A nanobody against a Variovorax ferredoxin domain protein

The target is a (2Fe-2S) ferredoxin domain-containing protein from an unclassified Variovorax, possibly a single domain of it: MTRHEDDKSTGRTPLVDVKFRGAVLVCGDCEDRSSGPRKLRARDVRKLLKQDLGAARFRLRVVESSCLGLCPKKAMALVALAGAARALAAEVRSTDDVAAFAAATVAICKDGTS

The starting binder is a nanobody of 116 residues: EVKLVESGGGLVQPGGSLRLSCAASGSDSRIVLMGWYRQTPGKQRDLVADITTFGNIYYGDSVKGRFTISRDNTKNTVYLQMNSLKPEDTAVYYCYGVDVRSEEYWGQGTQVTVSS

Backbone model:
């Protein structure tokens, strides 16, 4: 029987191991703003990002977030926090921009993770 | 096909400056990341600086504050202004780029020599 080293008593820690190495945050509030993106929905952007990042074999969790503080006009805010020394932020306006953000994120992660 | 063409290397005294340029030709490619690596004999290439198509910039610790990277997206050209050069900056500097399909492109390298 191979379980993680759970304490057999009341000393269980709240810390857990996770499989993902970082996250991509997709602004869920951007599509609800009157000055927000017209053609992009957070649900669809998450799907595209999951496809592109999955193909690159990086375990990044793609999540919808509340306001990221960027509030771009006619665009959706994306942020990648990919475990390495870097974060990326982008204001995306098209599915081509989403693909470019995914590719840039992969490139940064490969450089940072050796 | 994307080709990266570097220019601007050379010999300079300590404390001097050089400006490297790298143009991506191939017309239709969106290059999502451009930058420079450098390599000294017997060592792996080290990332010097890069910049994304969205304007996110990174500098290696040894060059931060002395080097400035910039990018002209309309010309697909990246520039590296190198100030306060030290002998330790002597290396072959390689331009690199990554396109939207995650394909990597490398220049042939330009020698920078900082010597008294």

Everything said here about structures and binding comes from computational predictions, not measurements. Residues are numbered sequentially along each chain, not by an antibody scheme.

The site centres on an alanine-rich target helix running from D97 through A100, A103 and A104 to A107 and I108, with D111 just beyond. Beside it lie a strand carrying L88 to A90 and a loop carrying R86. The binder's CDR1 and CDR3 loops rest on the helix, while CDR2 also reaches the strand and loop. Each step alters the running best, initially the starting design.

What happens with R30->H/Y58->Q, in CDR1 and CDR2? Predicted binding is greatly reduced. Beforehand, binder R30 forms a salt bridge with target D97 and rests on A100, while binder Y58 lies against target R86. The variant cannot be placed reliably on the target. Losing either the positive charge or the aromatic ring could be responsible.

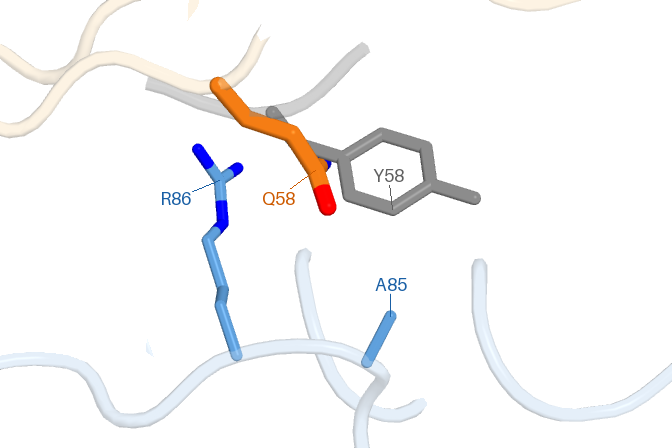
Y58->Q is shown near target A85 and R86, with the old side chain gray, the new one orange and target residues blue. Dashes in these pictures mark polar contacts in a single prediction; only those that persist from model to model count as bonds in the text.

How does D50->T in CDR2 fare? Predicted affinity decreases. Binder D50 pairs with target R86, although it also sits near the like charge of target D111. With threonine, no dependable binding pose emerges. In this design, the aspartate seems to contribute more than that repulsion costs.

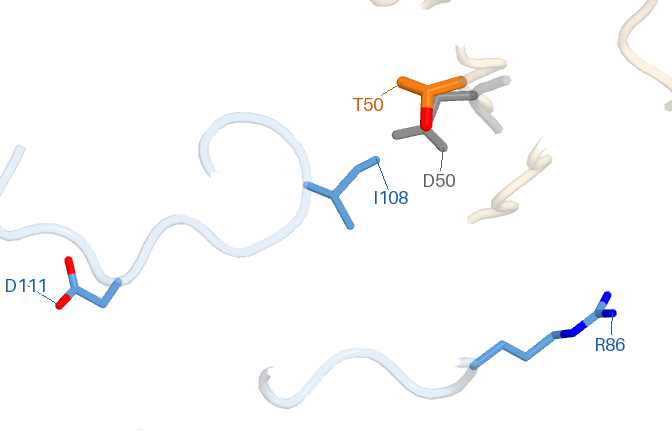
D50->T is shown with target R86, I108 and D111.

What does V100->L do in CDR3? Predicted binding is essentially unchanged, and valine stays. Both side chains lie against target A99 and A100, so leucine's extra carbon appears to find nothing more to cover.

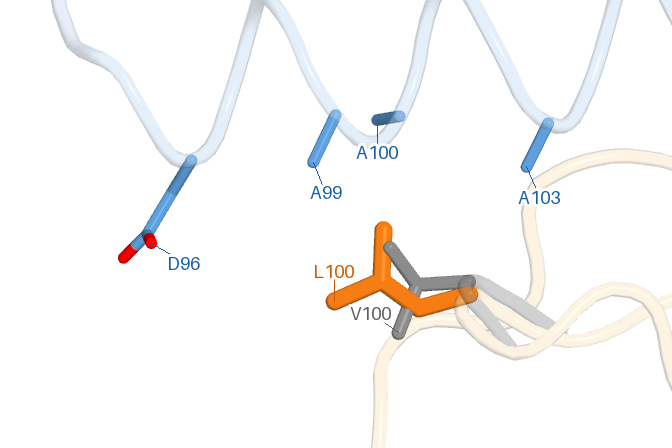
V100->L appears beside target D96, A99, A100 and A103.

What follows from F54->E/I57->P, both in CDR2? The pair is predicted to destabilize the complex severely. Binder F54 sits between strand and helix on target A90, A100 and F101, whereas binder I57 has no consistent partner. The variant has no trustworthy placement. Glutamate would bring a charge into a nonpolar patch and proline could distort the backbone, but the step does not separate these effects.

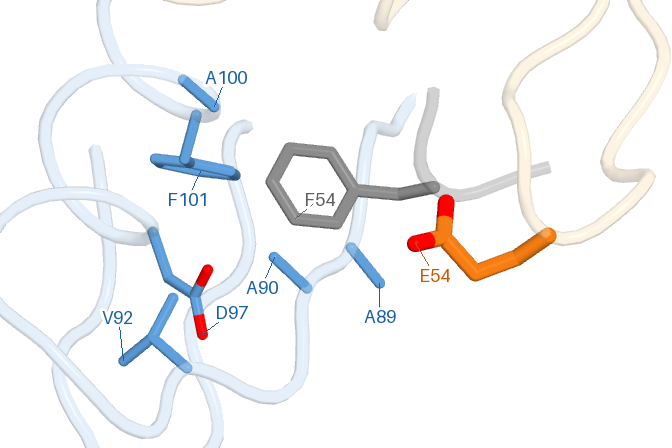
F54->E is drawn among target A89, A90, V92, D97, A100 and F101.

How does the design respond to Y58->F/S102->L, in CDR2 and CDR3? Predicted binding is improved, and both swaps enter the running best. Binder F58 lies against target R86 as tyrosine did. Binder S102 only grazed target A103 and V106, but leucine packs against both, a plausible nonpolar match. Elsewhere, binder T52 gains contact with target L88, and binder N56 a backbone hydrogen bond to target R86. This step alone cannot divide the credit.

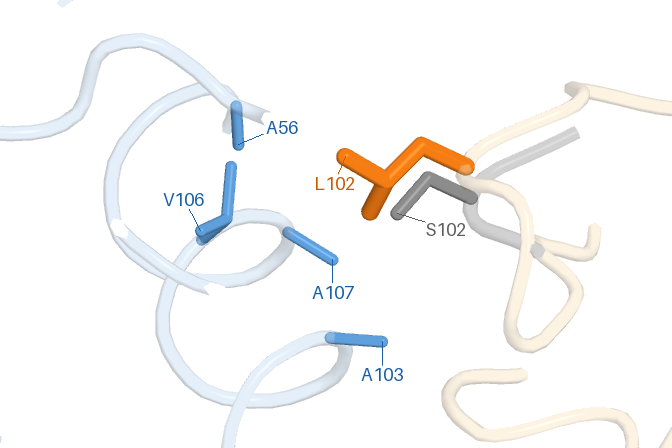
S102->L is shown with target A56, A103, V106 and A107.

What is the effect of D99->S in CDR3? Computed binding stays about level, so the swap is not kept. Aspartate and serine both just brush target A103, which suggests that the charge here matters little.

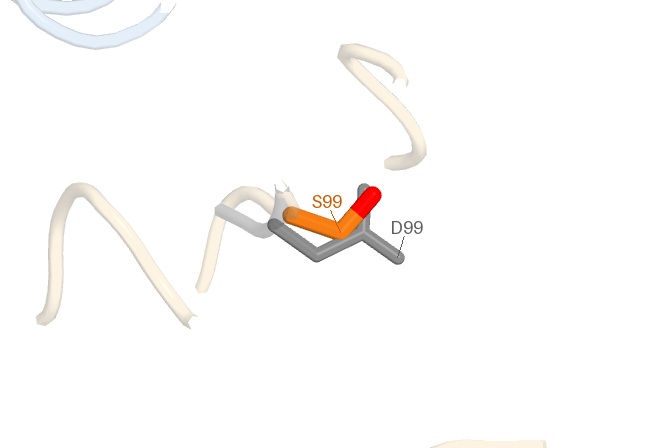
D99->S is shown, with no target residue near enough to draw.

What comes of V32->F/D50->Y, in CDR1 and CDR2? The variant is predicted to bind far more weakly. Binder V32 nestles among target A100, A103 and A104, and binder D50 pairs with target R86. With aromatic rings in their place, the model finds no convincing pose. Crowding at either position is a possible cause, as is the lost charge.

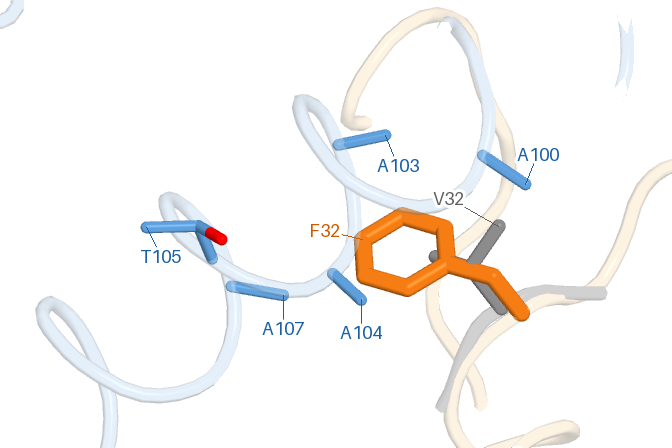
V32->F, overlaid on the earlier design's pose, is shown with target A100, A103, A104, T105 and A107.

Where does T52->N in CDR2 lead? Computed binding goes down sharply. Binder T52 touches target L88 and A104, while asparagine touches A104 and I108, and binder F54 picks up target V92. These contacts alone do not explain so large a drop. A polar amide may suit the nonpolar surroundings less well than threonine, which is shorter and carries a methyl group.

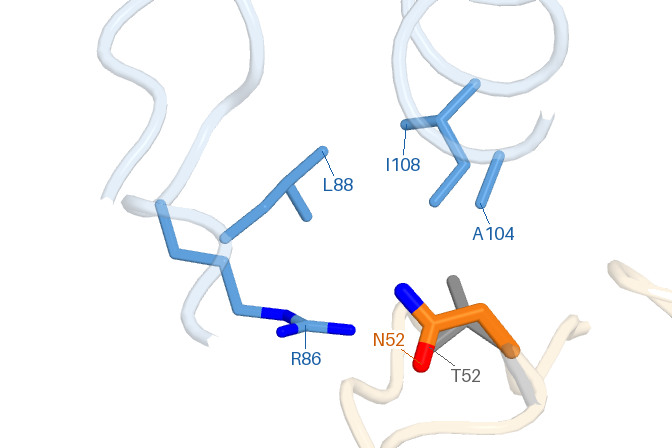
T52->N appears with target R86, L88, A104 and I108.

What does L102->A in CDR3 bring? Predicted binding is reduced. Alanine only skims target A103 and V106, which leucine covered. Binder V100 gains contact with target A100, but binder L33 loses target A107, binder T52 loses target L88, and binder N56 loses its backbone hydrogen bond to target R86. This single swap suggests that leucine's reach contributed to the earlier gain.

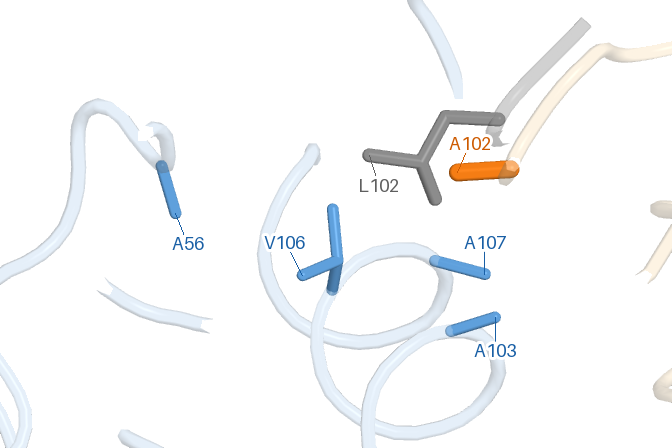
L102->A is drawn beside target A56, A103, V106 and A107.

How does D99->Y in CDR3 turn out? Predicted affinity is about the same, and aspartate remains. Even tyrosine merely grazes target A103, and the backbone hydrogen bond from binder N56 to target R86 disappears at no evident cost. Binder position 99 appears peripheral, since acidic, small and aromatic residues fare alike.

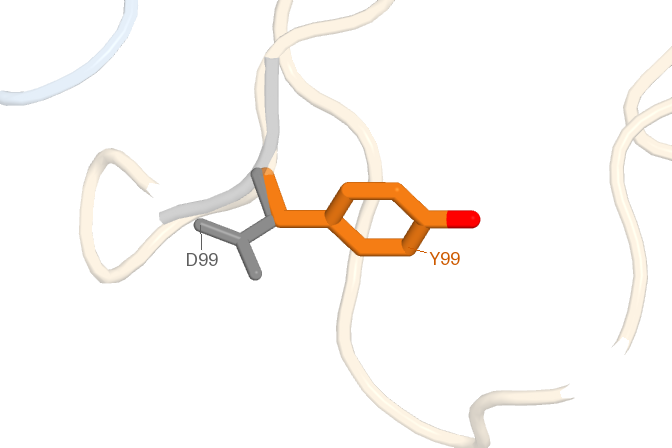
D99->Y appears with no target residue within drawing range.

What about L102->F in CDR3? The swap is predicted to destabilize the complex. Phenylalanine keeps leucine's contacts with target A103 and V106 and adds A56, while binder N56 loses its backbone hydrogen bond to target R86. That bond was dispensable in the previous step, so the contacts give no clear explanation. A rigid ring may simply fit the helix less well than leucine.

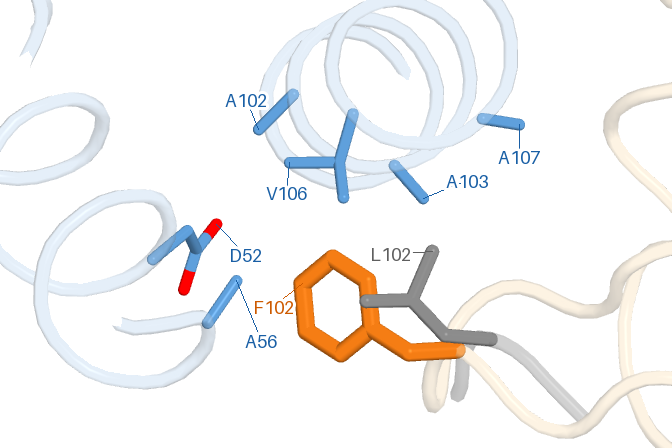
L102->F is shown among target D52, A56, A102, A103, V106 and A107.

What results from L33->T/D50->S, in CDR1 and CDR2? Predicted affinity decreases steeply. Binder L33 covers target A107 and I108, and binder D50 pairs with target R86, but the variant settles into no reliable pose. It gives up both nonpolar surface and a charge, and either loss might matter.

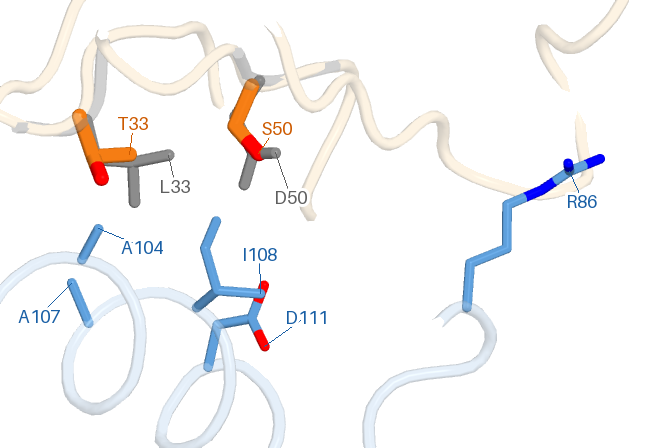
L33->T/D50->S is drawn with target R86, A104, A107, I108 and D111.

How does T53->S/N56->L in CDR2 play out? Computed binding goes down by a wide margin. Binder T53 has no lasting contact, while binder N56 rests on target L88 and makes a backbone hydrogen bond to R86. The variant's placement is too uncertain to give contacts. Either swap might alter the loop's shape, which can depend on residues that never touch the target.

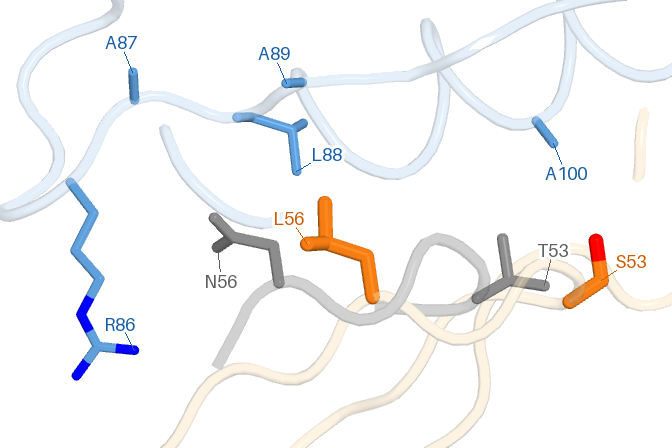
T53->S/N56->L appears near target R86, A87, L88, A89 and A100.

What happens with Y96->P, at the base of CDR3? The variant is predicted to bind more tightly and becomes the running best. Tyrosine only brushed target D111, and proline has no regular partner, but contacts shift in CDR2. Binder D50 and T52 now meet target I108, and binder F58 reaches target A84. Target R86 loses its salt bridge with binder D50 and its backbone hydrogen bond with binder N56, and binder T52 leaves target L88. The benefit is probably indirect, with the binder reseating toward nonpolar packing.

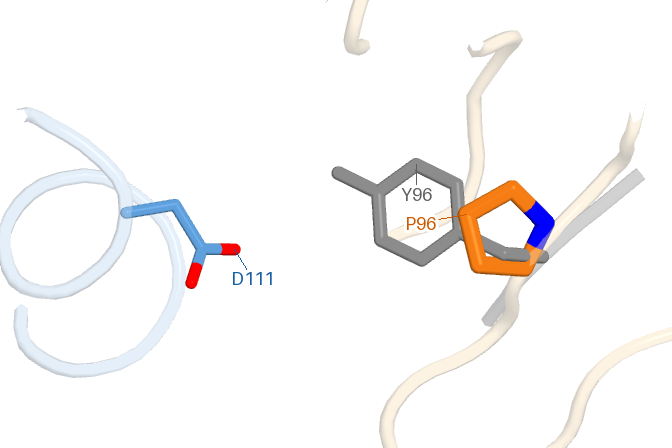
Y96->P is shown with target D111.

What do T52->R/L102->Y, in CDR2 and CDR3, do together? Predicted binding is heavily reduced. Binder T52 lies against target A104 and I108, and binder L102 against target A103 and V106. No credible pose is found with the bulkier, more polar replacements. Earlier single swaps showed both positions to be sensitive, so neither can be singled out.

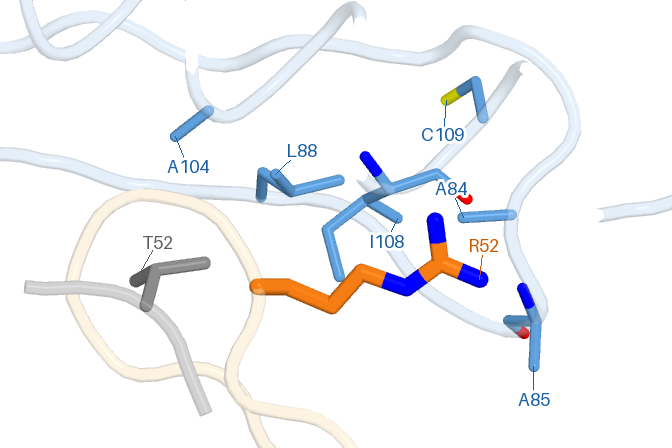
T52->R, laid onto the earlier design's pose, is drawn with target A84, A85, L88, A104, I108 and C109.

How does R30->D in CDR1 fare? It is predicted to destabilize the complex strongly. Binder R30 pairs with target D97 and leans on A100, whereas the aspartate variant cannot be positioned with confidence. The likely reason is that an attraction to target D97 becomes a repulsion, and the shorter side chain also offers less surface for packing.

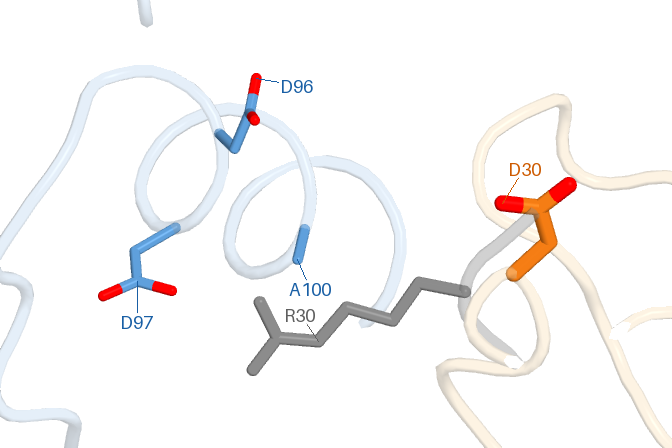
R30->D, superposed on the earlier design's pose, is shown near target D96, D97 and A100.

What is the effect of L33->V in CDR1? Predicted affinity increases, and the swap joins the running best. Valine keeps leucine's contacts with target A107 and I108 and adds A104, although binder framework residue Y37 loses its hydrogen bond to target D111. A shorter side chain that is still nonpolar may let the helix sit more snugly.

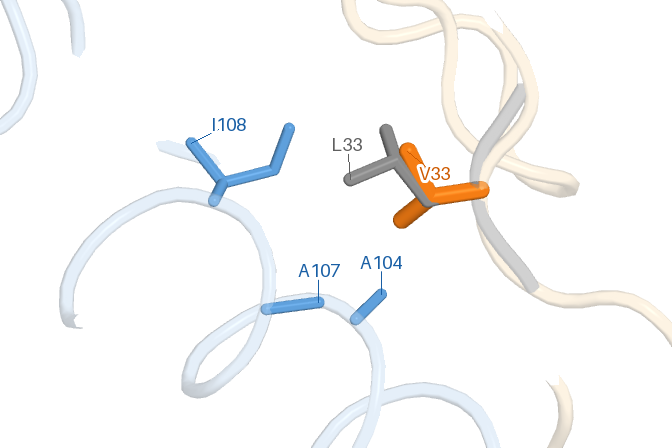
L33->V appears beside target A104, A107 and I108.

What comes of V33->I/F58->M, in CDR1 and CDR2? The variant is predicted to bind much more weakly. Isoleucine touches the same target residues as valine, but where binder F58 spanned target A84, R86, L88 and I108, methionine meets A85 and R86. Binder D50 regains its salt bridge with target R86 while leaving I108, and binder T52 loses target A104 and I108. The packing around target I108 seems to loosen, though either swap could be the cause.

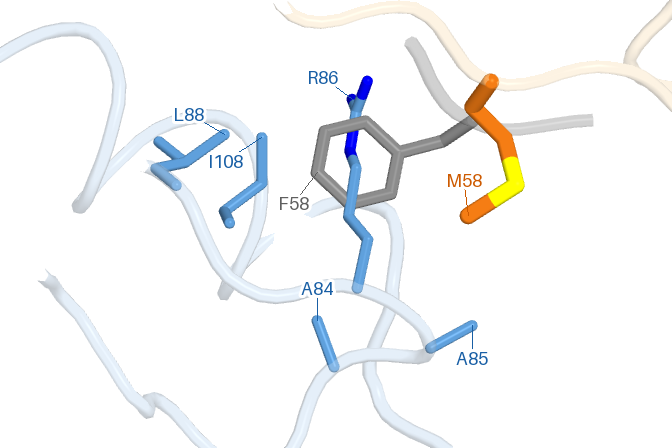
F58->M is drawn among target A84, A85, R86, L88 and I108.

The best design overall carries L33->V/Y58->F/Y96->P/S102->L. It is predicted to bind far more tightly than the starting design, and its interface is modelled with moderate confidence.

Its sequence is: EVKLVESGGGLVQPGGSLRLSCAASGSDSRIVVMGWYRQTPGKQRDLVADITTFGNIFYGDSVKGRFTISRDNTKNTVYLQMNSLKPEDTAVYYCPGVDVRLEEYWGQGTQVTVSS

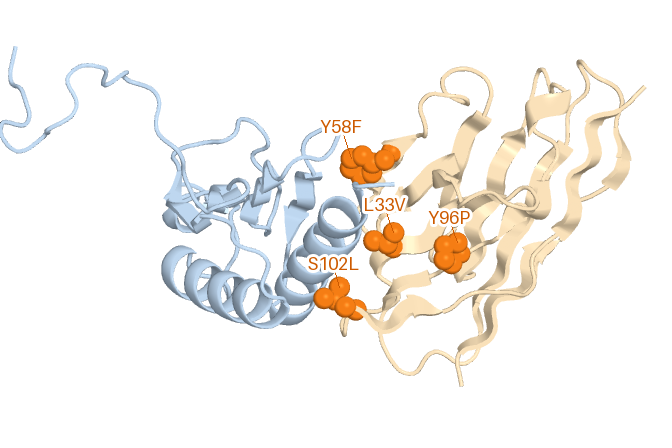
The whole final complex is shown with the target pale blue, the binder pale orange and the side chains that differ from the start as orange spheres.

What does this target want from a binder? Along its alanine-rich helix, the predictions favor modestly sized aliphatic side chains. Binder V32 and V33 cover the face from target A100 to I108, with binder V98 and V100 alongside. Binder position 102 does best with leucine against target A103 and V106, ahead of both alanine and phenylalanine. At the helix's acidic end, the predictions favor arginine at binder position 30, opposite target D97.

In CDR2, the favored design has binder F54 between strand and helix, a compact T52 on target A104 and I108, and binder F58 spanning loop, strand and helix. Binder N56 hydrogen-bonds to the backbone of target A89. Support for binder positions 32, 54, 56 and 58 is less direct, because they were changed only in paired swaps. Aspartate is preferred to threonine at binder position 50, yet its salt bridge is absent from the best design, and binder P96 appears to help without steady contact.

The predictions argue against an acid facing target D97, an amide at binder position 52 and, more tentatively, added bulk or charge within the nonpolar centre of the interface. They show little to gain from the swaps tried at binder positions 99 and 100.